# An antibody Fv against the flagellar protein FliT

An arginine stands out from a helix of the flagellar protein FliT (Terrabacteria group), beside an aspartate and a stretch of glutamines and leucines. This surface is the target of the antibody Fv described here. Structures and outcomes alike are computed, so every effect on binding should be read as a prediction.

Target sequence: MSSDLDNLKMTYNRIYEVSLQIGQLIDRKLYSELVTFMNKKDQLLNEAGVLIEKLREKNEDVQSLTEICTKIQQQEQANIIALTSIRDEIKKELTKASKNTKLISAYSNTELKQGNILDYRQ

Starting Fv: VH: QVQLVESGPGRVKPSQTLSLTCTVSGDSISNSDNWWNWIRQPAGKELEWIGRINNKGITYYNPSLKSRVTISVDRSKNEFSLTLNSVTAADTAVYFCGRSKRSSSIDYWGQGTLVTVSS VL: AIQMTQSPSTLSASVGDRVTITCRASQDVVTFLAWYQQKPGKAPKLLIYDADKLQSGVPTRFSGSGSGTEFTLTISSLQPDDFASYYCQQYLVFWTFGRGTKVEIK

Here is the predicted structure of the unmutated complex.
């Protein structure tokens, strides 16, 4: 029997793991797989949102989550930086660049502006 | 050409700290492409990844061991080290160090050193 | 953590046989999968990385295939030097190994 705080900790740990996985895909330029992992991260973020609302209603102390939240934010920032850096490199390879540019735009919208992931594969 | 050699005491008493060092030759610990790993294998059991460190001191640890593990580098000696606190008999194993590129598979392994935890 | 399940745990085979070893991941590991060979008292030796890429110096009778959650190591014609234990390993996140497959003389 777990509290809502324990469930949120588990969900944040899963988000951290998926964020690390996304970083690996970016490092290896495995862009076709990114959409699947970004969707998994979005699902986990939605689950976390529900638990956050419950904890706010209970006015529970969440200071124990600071460390994992910081790790997530740092990894997400690193992922965005890596994708942005690769976008400039990819412009020189227009056929592949158009596919990767859509992935960079979709990722940025999801993380910074809460945009939707666009599946550009047909 | 790349060689990794584990060193440290072969016996550690329960509740004490296990400390091992890996000496690297044929490659530089300061190489930004490489990660330096610790792996262990209890007799007749599975390989277990302990953790890794890169040239910038960034570490990743096996979550099951994270509370007890520290990995560090000594760039001047071209070495990296493992510290495992509060050992028990379950920590008895052959300990390997290993190199991996870009968080990839381990392409060079040390020969391993047996560490026995006993009174 | 991502669990790696190998099958079979033990396999008896003769020189010249085609040997197939399977590895299943509990989560999608894309192609972040390696195969190692280990002989008693020795360190593991990398055979295959990124699911299907042959490590330098490894004989071409070794091959890997698969992606996602299902992976296979194949030895096309077993040689005397190939009797050993084989391990798969995922390295997408927090690196875990399979329990191993021992290939023995029939």
């Amino acid at each position: 029997m777990s509290s809502d705080l324990d469930n949120l900790k588990m969900t944040y740990n899963r988000i951290y793991e998926v964020s690390l996985q996304i970083g690996q895909l970016i490092d290896r330029k495995l862009y076709s797989e990114l959409v699947t992992f970004m969707n998994k991260k979005d699902q986990l973020l939605n689950e976390a949102g529900v638990l956050i609302e419950k904890l706010r209603e209970k006015n529970e102390d969440v200071q124990s989550l600071t460390e994992i939240c910081t790790k997530i934010q740092q990894q997400e920032q690193a992922n965005i930086i890596a994708l942005t850096s690769i976008r400039d490199e990819i412009k020189k390879e227009l056929t592949k660049a158009s596919k990767n540019t859509k992935l960079i735009s979709a990722y940025s919208n999801t993380e910074l502006k809460q945009g939707n992931i666009l599946d550009y594969r047909q | 050409q790349v060689q990794l050699v584990e060193s440290g005491p072969g016996r550690v008493k329960p509740s004490q700290t296990l400390s091992l060092t890996c000496t690297v030759s044929g490659d530089s610990i300061s190489n930004s492409d490489n990660w330096w790993n610790w792996i262990r294998q209890p007799a007749g059991k599975e390989l277990e990844w302990i953790g890794r460190i890169n040239n910038k001191g960034i570490t990743y640890y096996n979550p099951s061991l994270k509370s007890r593990v520290t990995i560090s580098v000594d760039r001047s000696k071209n070495e990296f080290s493992l510290t495992l606190n509060s050992v028990t008999a379950a920590d008895t194993a052959v300990y390997f160090c290993g190199r991996s590129k870009r968080s990839s598979s381990i392409d060079y392994w040390g020969q391993g050193t047996l560490v026995t935890v006993s009174s | 953590a991502i669990q790696m399940t190998q099958s079979p745990s033990t396999l008896s085979a003769s020189v010249g046989d085609r040997v197939t070893i399977t590895c299943r991941a509990s989560q999608d590991v894309v192609t972040f999968l390696a195969w190692y060979q280990q002989k008693p008292g020795k360190a593991p030796k990398l055979l295959i990385y990124d699911a299907d890429k042959l490590q330098s110096g490894v004989p071409t009778r070794f091959s890997g295939s698969g992606s996602g959650t299902e992976f296979t190591l194949t030895i096309s014609s077993l040689q005397p030097d190939d009797f050993a234990s084989y391990y798969c390993q995922q390295y997408l996140v927090f690196w875990t190994f399979g329990r191993g497959t021992k290939v023995e003389i029939k």

Residues are numbered sequentially along each chain, not by an antibody scheme. Each mutant is built on, and compared with, the best design so far, called the incumbent.

## The CDR3 loops at target Gln24, Asp27 and Arg28

Light-chain Tyr91→Ser causes a large predicted loss of affinity. In the starting design, this CDR-L3 tyrosine hydrogen-bonds to target Gln24 through its backbone, whereas the mutant yields no reliable model of the complex. Serine has the same backbone, so the ring may be needed to hold the loop in position.

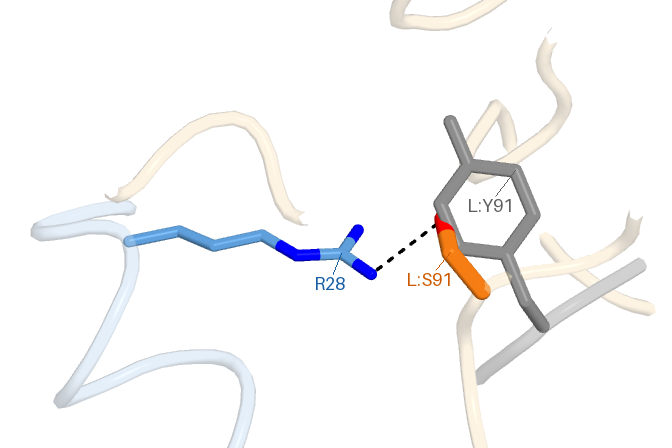
Light-chain Tyr91→Ser near target Arg28, with the old side chain in gray, the new one in orange and target residues in blue. Dashes in these pictures mark polar contacts in a single prediction; the text goes by what most predictions agree on, which may be fewer bonds.

With heavy-chain Ser104→Tyr, predicted affinity increases sharply. The CDR-H3 serine offers target Arg28 only a hydrogen bond, while tyrosine both hydrogen-bonds to it and lies against it. An aromatic ring suits arginine's flat, charged end and aliphatic stem, and this added contact probably explains the gain. The mutant becomes the incumbent.

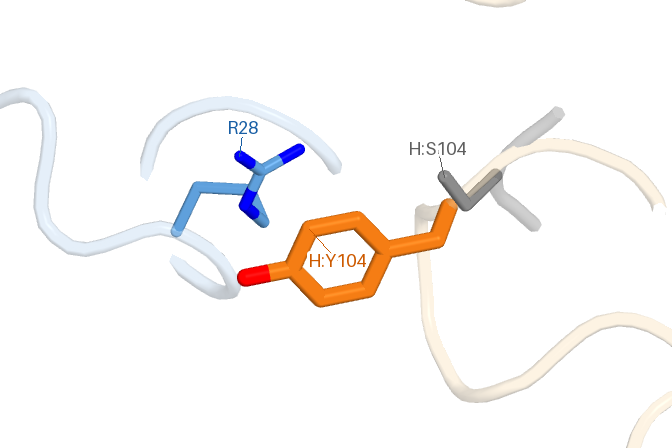
Heavy-chain Ser104→Tyr beside target Arg28.

Heavy-chain Arg102→His decreases predicted affinity. The arginine, also in CDR-H3, forms a salt bridge with target Asp27, which histidine only grazes. Being shorter and mostly neutral, histidine seems a poor partner for this carboxylate, and arginine stays.

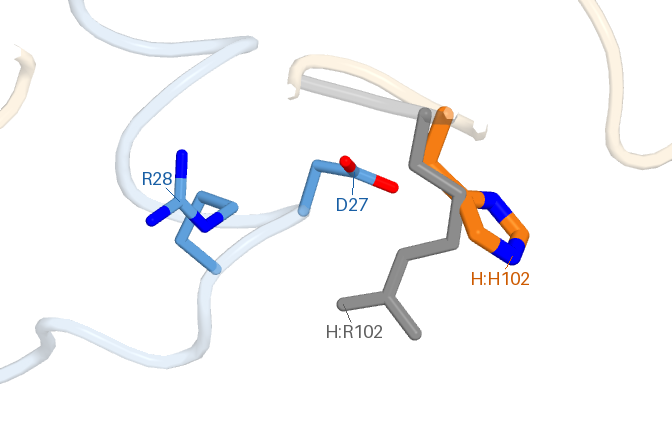
Heavy-chain Arg102→His with target Asp27 and Arg28.

For heavy-chain Tyr60→Phe + light-chain Tyr91→Gln, the predicted loss is large. In the incumbent, Tyr60 of CDR-H2 rests on target Leu20 and hydrogen-bonds to target Gln75, while Tyr91 makes its backbone bond to target Gln24. The mutant cannot be placed confidently on the target. Phenylalanine lacks the hydroxyl and glutamine lacks the ring, and although the earlier serine result casts suspicion on position 91, the two effects cannot be separated.

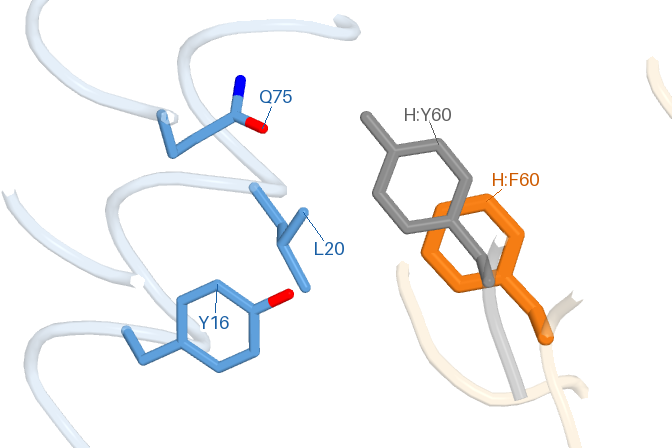
Heavy-chain Tyr60→Phe, one of the paired replacements, with target Tyr16, Leu20 and Gln75.

Predicted affinity decreases steeply with heavy-chain Arg102→Asn. The incumbent's salt bridge to target Asp27 is impossible for a short, neutral amide, and no dependable binding geometry emerges. Taken with the histidine result, this suggests that the position needs positive charge, reach or both.

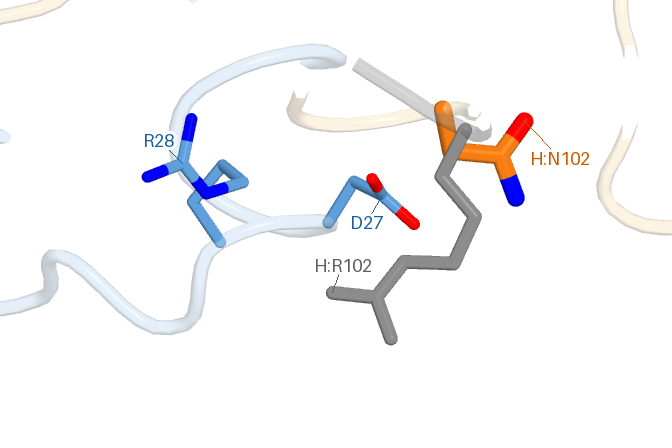
Heavy-chain Arg102→Asn, laid onto the incumbent's pose, with target Asp27 and Arg28.

Light-chain Tyr91→Trp brings a large predicted loss. In place of the complex in which tyrosine's backbone meets target Gln24, there is only an uncertain arrangement. Aromatic character alone is apparently insufficient. Since both smaller and larger side chains fare badly, tyrosine may fit its surroundings closely, although its target contact does not explain the preference.

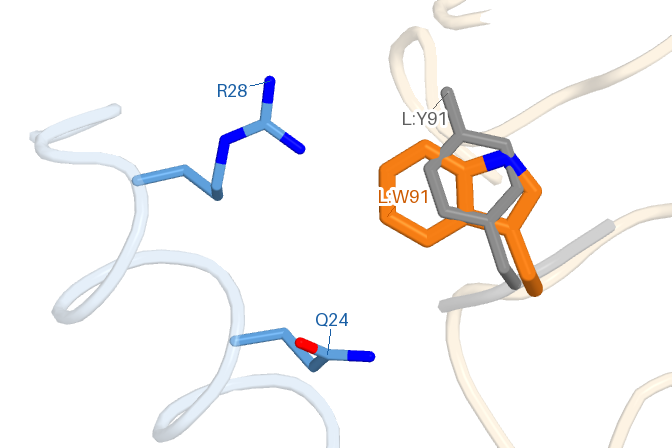
Light-chain Tyr91→Trp with target Gln24 and Arg28.

## CDR-L3 and CDR-H2 around target Leu20

Light-chain Val93→Gly gives a predicted gain. Valine lies against target Glu17, Leu20 and Gln21, and glycine trades that packing for a backbone hydrogen bond to target Gln24. Its light-chain neighbors also gain backbone bonds, Leu92 to target Gln21 and Phe94 to target Glu17. Heavy-chain Ser103 now packs against target Gln24, and heavy-chain Lys66 is no longer close to the like charge of target Lys71. Removing the side chain plausibly lets CDR-L3 settle nearer the helix. Gly93 is carried forward.

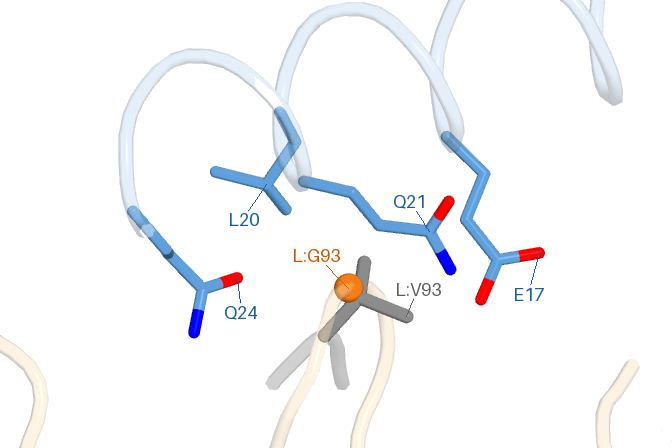
Light-chain Val93→Gly with target Glu17, Leu20, Gln21 and Gln24.

Predicted affinity increases with heavy-chain Tyr60→Asn + light-chain Thr31→Lys. Tyr60 had contacted target Tyr16 and Leu20 and hydrogen-bonded to target Gln75. The smaller asparagine hydrogen-bonds to target Tyr16 instead, and the adjacent heavy-chain Thr59 gains backbone and side-chain hydrogen bonds to target Lys71. Position 31, in CDR-L1, makes no consistent target contact as either threonine or lysine. The contacts point toward CDR-H2, but neither replacement is tested alone, so the credit is shared. Both enter the incumbent.

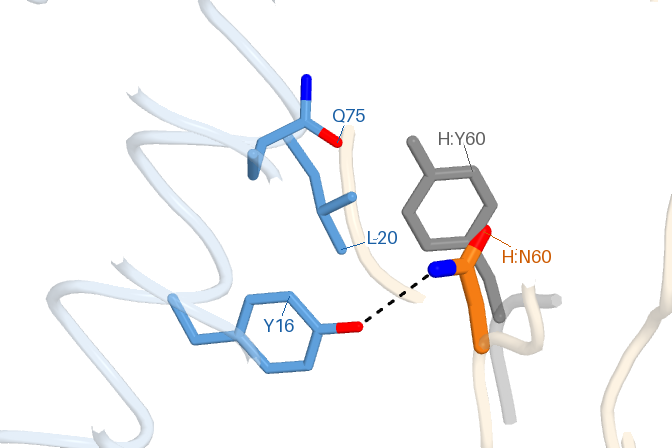
Heavy-chain Tyr60→Asn, one of the paired replacements, with target Tyr16, Leu20 and Gln75.

Heavy-chain Ser103→Gln + light-chain Gly93→Asp produces a large predicted loss. Ser103 nestles among target Gln24, Asp27 and Arg28 and hydrogen-bonds to that aspartate, while the Gly93 backbone bonds to target Gln24. The mutant has no trustworthy modeled complex. Both replacements add bulk where the loops meet the helix, and the new aspartate could also repel target Glu17. Either replacement might be responsible.

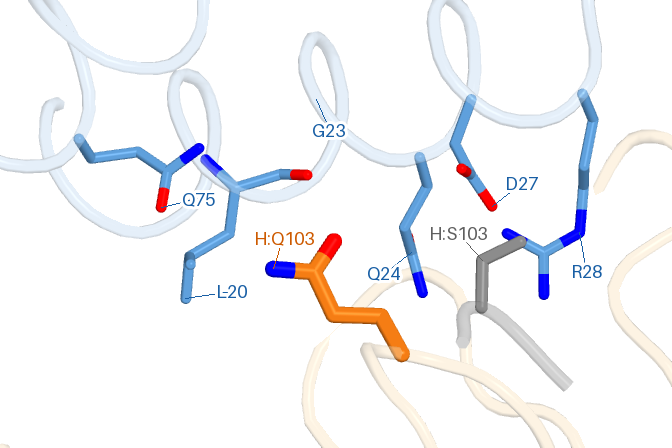
Heavy-chain Ser103→Gln, one of the paired replacements, with target Leu20, Gly23, Gln24, Asp27, Arg28 and Gln75.

With light-chain Leu92→Gln, predicted affinity decreases markedly. Leucine spans target Gln21, Gln24 and Phe37 and bonds to Gln21 through its backbone, whereas glutamine retains only the packing against Gln21. The bond from light-chain Gly93 to target Gln24 also disappears, as does the packing of heavy-chain Ser103 against target Asp27. A nonpolar side chain reaching the phenylalanine probably helps to seat the whole loop.

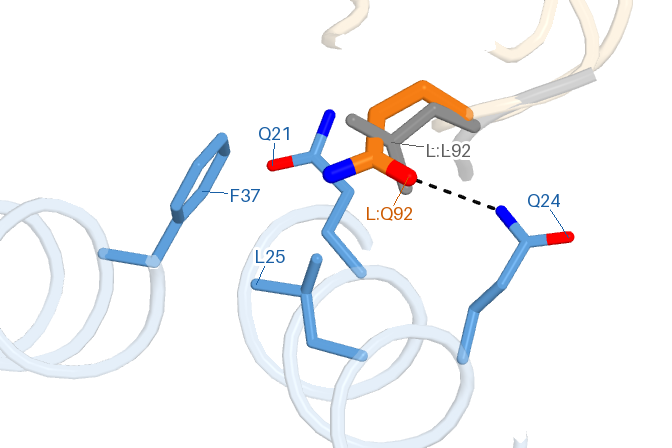
Light-chain Leu92→Gln with target Gln21, Gln24, Leu25 and Phe37.

A large predicted loss follows light-chain Leu92→Ser + Gly93→Thr. Serine hydrogen-bonds to target Gln21 and, through its backbone, to target Gln24, but gives up leucine's packing, including that on target Phe37. Threonine leans on target Glu17 and lacks glycine's bond to target Gln24. Light-chain Asp28 picks up contacts with target Gln21 and Phe37. However, heavy-chain Thr59 and Asn60 lose their hydrogen bonds, and heavy-chain Lys66 again approaches target Lys71. The pair seems to shift the whole Fv, at a cost that the new contacts do not repay.

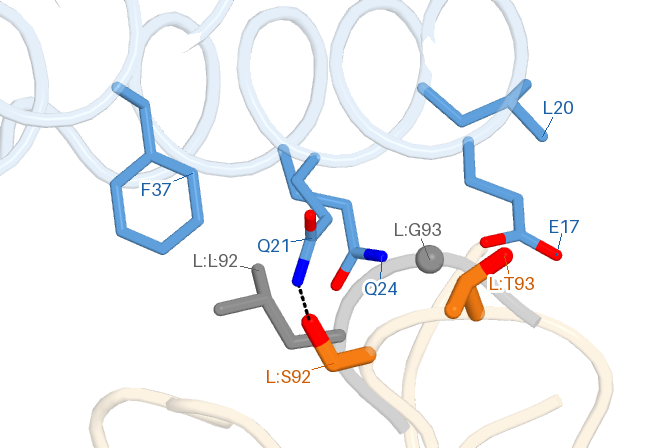
Light-chain Leu92→Ser + Gly93→Thr with target Glu17, Leu20, Gln21, Gln24 and Phe37.

Light-chain Gly93→Ala decreases predicted affinity. Alanine touches target Gln21, but the backbone bond to target Gln24 is lost, together with those from light-chain Leu92 to target Gln21 and from light-chain Phe94 to target Glu17. Heavy-chain Ser103 gains a backbone bond to target Gln24, and light-chain Asp28 is no longer near the like-charged target Glu33, yet these changes appear not to compensate. Even a methyl group seems to disturb the close fit that glycine allows.

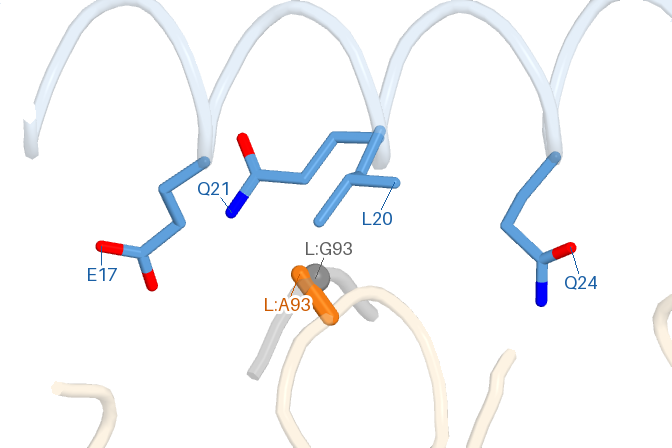
Light-chain Gly93→Ala with target Glu17, Leu20, Gln21 and Gln24.

Heavy-chain Ile58→Phe leaves predicted affinity essentially unchanged. Neither side chain at this CDR-H2 position makes a persistent contact with the target, so the ring presumably finds nothing to engage. The incumbent keeps isoleucine.

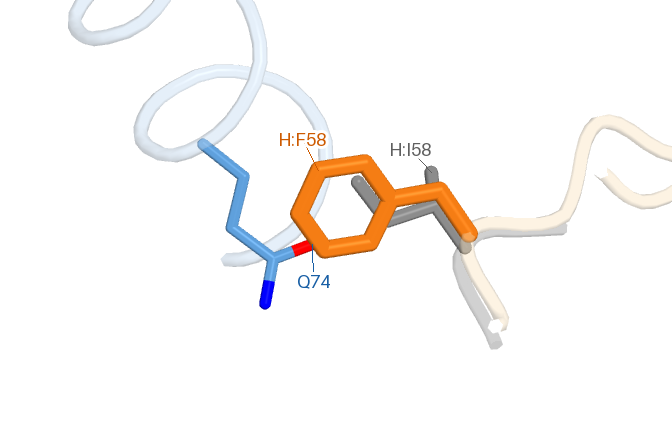
Heavy-chain Ile58→Phe near target Gln74.

## The surroundings of target Arg28

Heavy-chain Arg102→His + light-chain Phe32→Val results in a predicted loss. Histidine still rests against target Asp27, but without arginine's salt bridge. Phe32 of CDR-L1 covers target Gln24, Leu25, Arg28 and Leu30, while valine merely brushes the last two. Heavy-chain Ser103 gains a backbone bond to target Asp27, and light-chain Leu92 reaches target Leu25. Because histidine alone was unfavorable in an earlier incumbent, valine's share of the loss is uncertain.

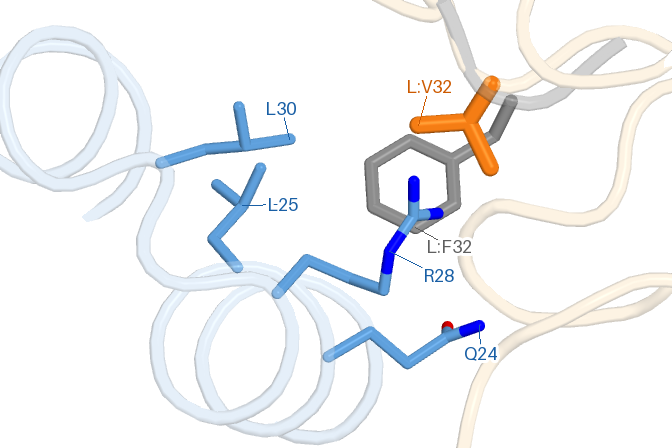
Light-chain Phe32→Val, one of the paired replacements, with target Gln24, Leu25, Arg28 and Leu30.

Predicted affinity decreases greatly with light-chain Phe32→Asn. Asparagine hydrogen-bonds to target Arg28 but abandons the ring's broad packing. Light-chain Leu92 again extends to target Leu25, while heavy-chain Thr59 and Asn60 lose their bonds to target Lys71 and Tyr16, respectively. This leucine-lined patch appears to need nonpolar cover more than an added polar contact.

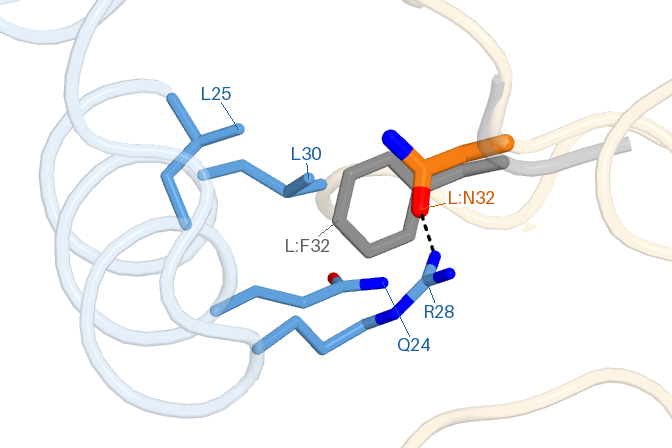
Light-chain Phe32→Asn with target Gln24, Leu25, Arg28 and Leu30.

Light-chain Asp50→Ser + Gly93→Glu leads to a large predicted loss. In the incumbent, Asp50 of CDR-L2 forms a salt bridge with target Arg28 and the Gly93 backbone bonds to target Gln24, but the mutant's position on the target is unresolved. Serine removes the countercharge, and glutamate adds bulk and negative charge near target Glu17. Either could account for the result.

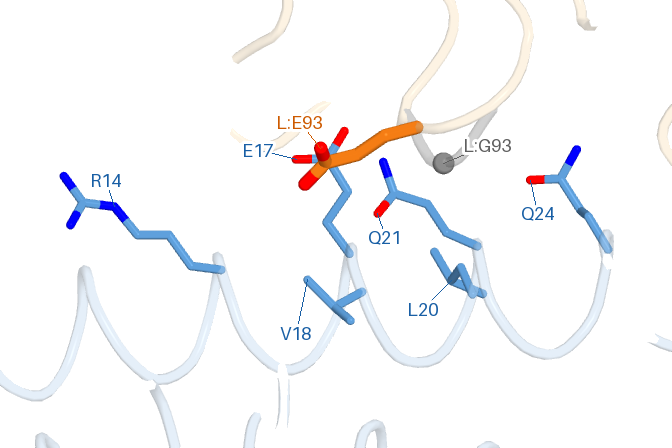
Light-chain Gly93→Glu, one of the paired replacements, laid onto the incumbent's pose with target Arg14, Glu17, Val18, Leu20, Gln21 and Gln24.

## The assembled interface

The best design carries heavy-chain Tyr60→Asn + Ser104→Tyr and light-chain Thr31→Lys + Val93→Gly. Its predicted gain over the starting Fv is large, and its interface is modeled with confidence.

Final Fv: VH: QVQLVESGPGRVKPSQTLSLTCTVSGDSISNSDNWWNWIRQPAGKELEWIGRINNKGITNYNPSLKSRVTISVDRSKNEFSLTLNSVTAADTAVYFCGRSKRSYSIDYWGQGTLVTVSS VL: AIQMTQSPSTLSASVGDRVTITCRASQDVVKFLAWYQQKPGKAPKLLIYDADKLQSGVPTRFSGSGSGTEFTLTISSLQPDDFASYYCQQYLGFWTFGRGTKVEIK

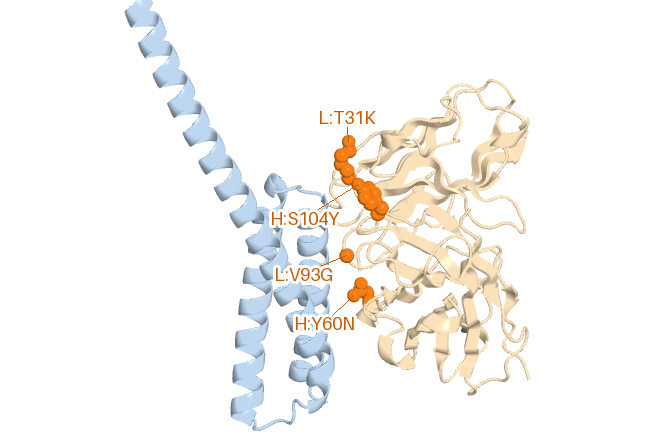
The whole final complex, with the target in pale blue, the Fv in pale orange and the side chains that differ from the start as orange spheres.

At target Arg28, the predictions favor aromatic neighbors: tyrosine at heavy-chain 104 and phenylalanine at light-chain 32, which also covers target Leu25 and Leu30. Light-chain Asp50 supplies the countercharge, although its contribution is not isolated. Target Asp27 is best served by the long, positive heavy-chain Arg102, with the small Ser103 alongside.

Along target Glu17, Gln21 and Gln24, the predictions favor a closely fitting CDR-L3 backbone, with tyrosine at 91, a nonpolar leucine at 92 reaching target Phe37, and glycine at 93. Toward target Tyr16 and Lys71, the preferred design uses the small polar heavy-chain residues Asn60 and Thr59, with the caveat that Asn60 arrives together with light-chain Lys31.

The changes that the predictions discourage are adding a side chain at light-chain 93, resizing light-chain Tyr91, putting a short, neutral residue at heavy-chain 102, and exchanging the nonpolar packing at light-chain 32 or 92 for polar groups.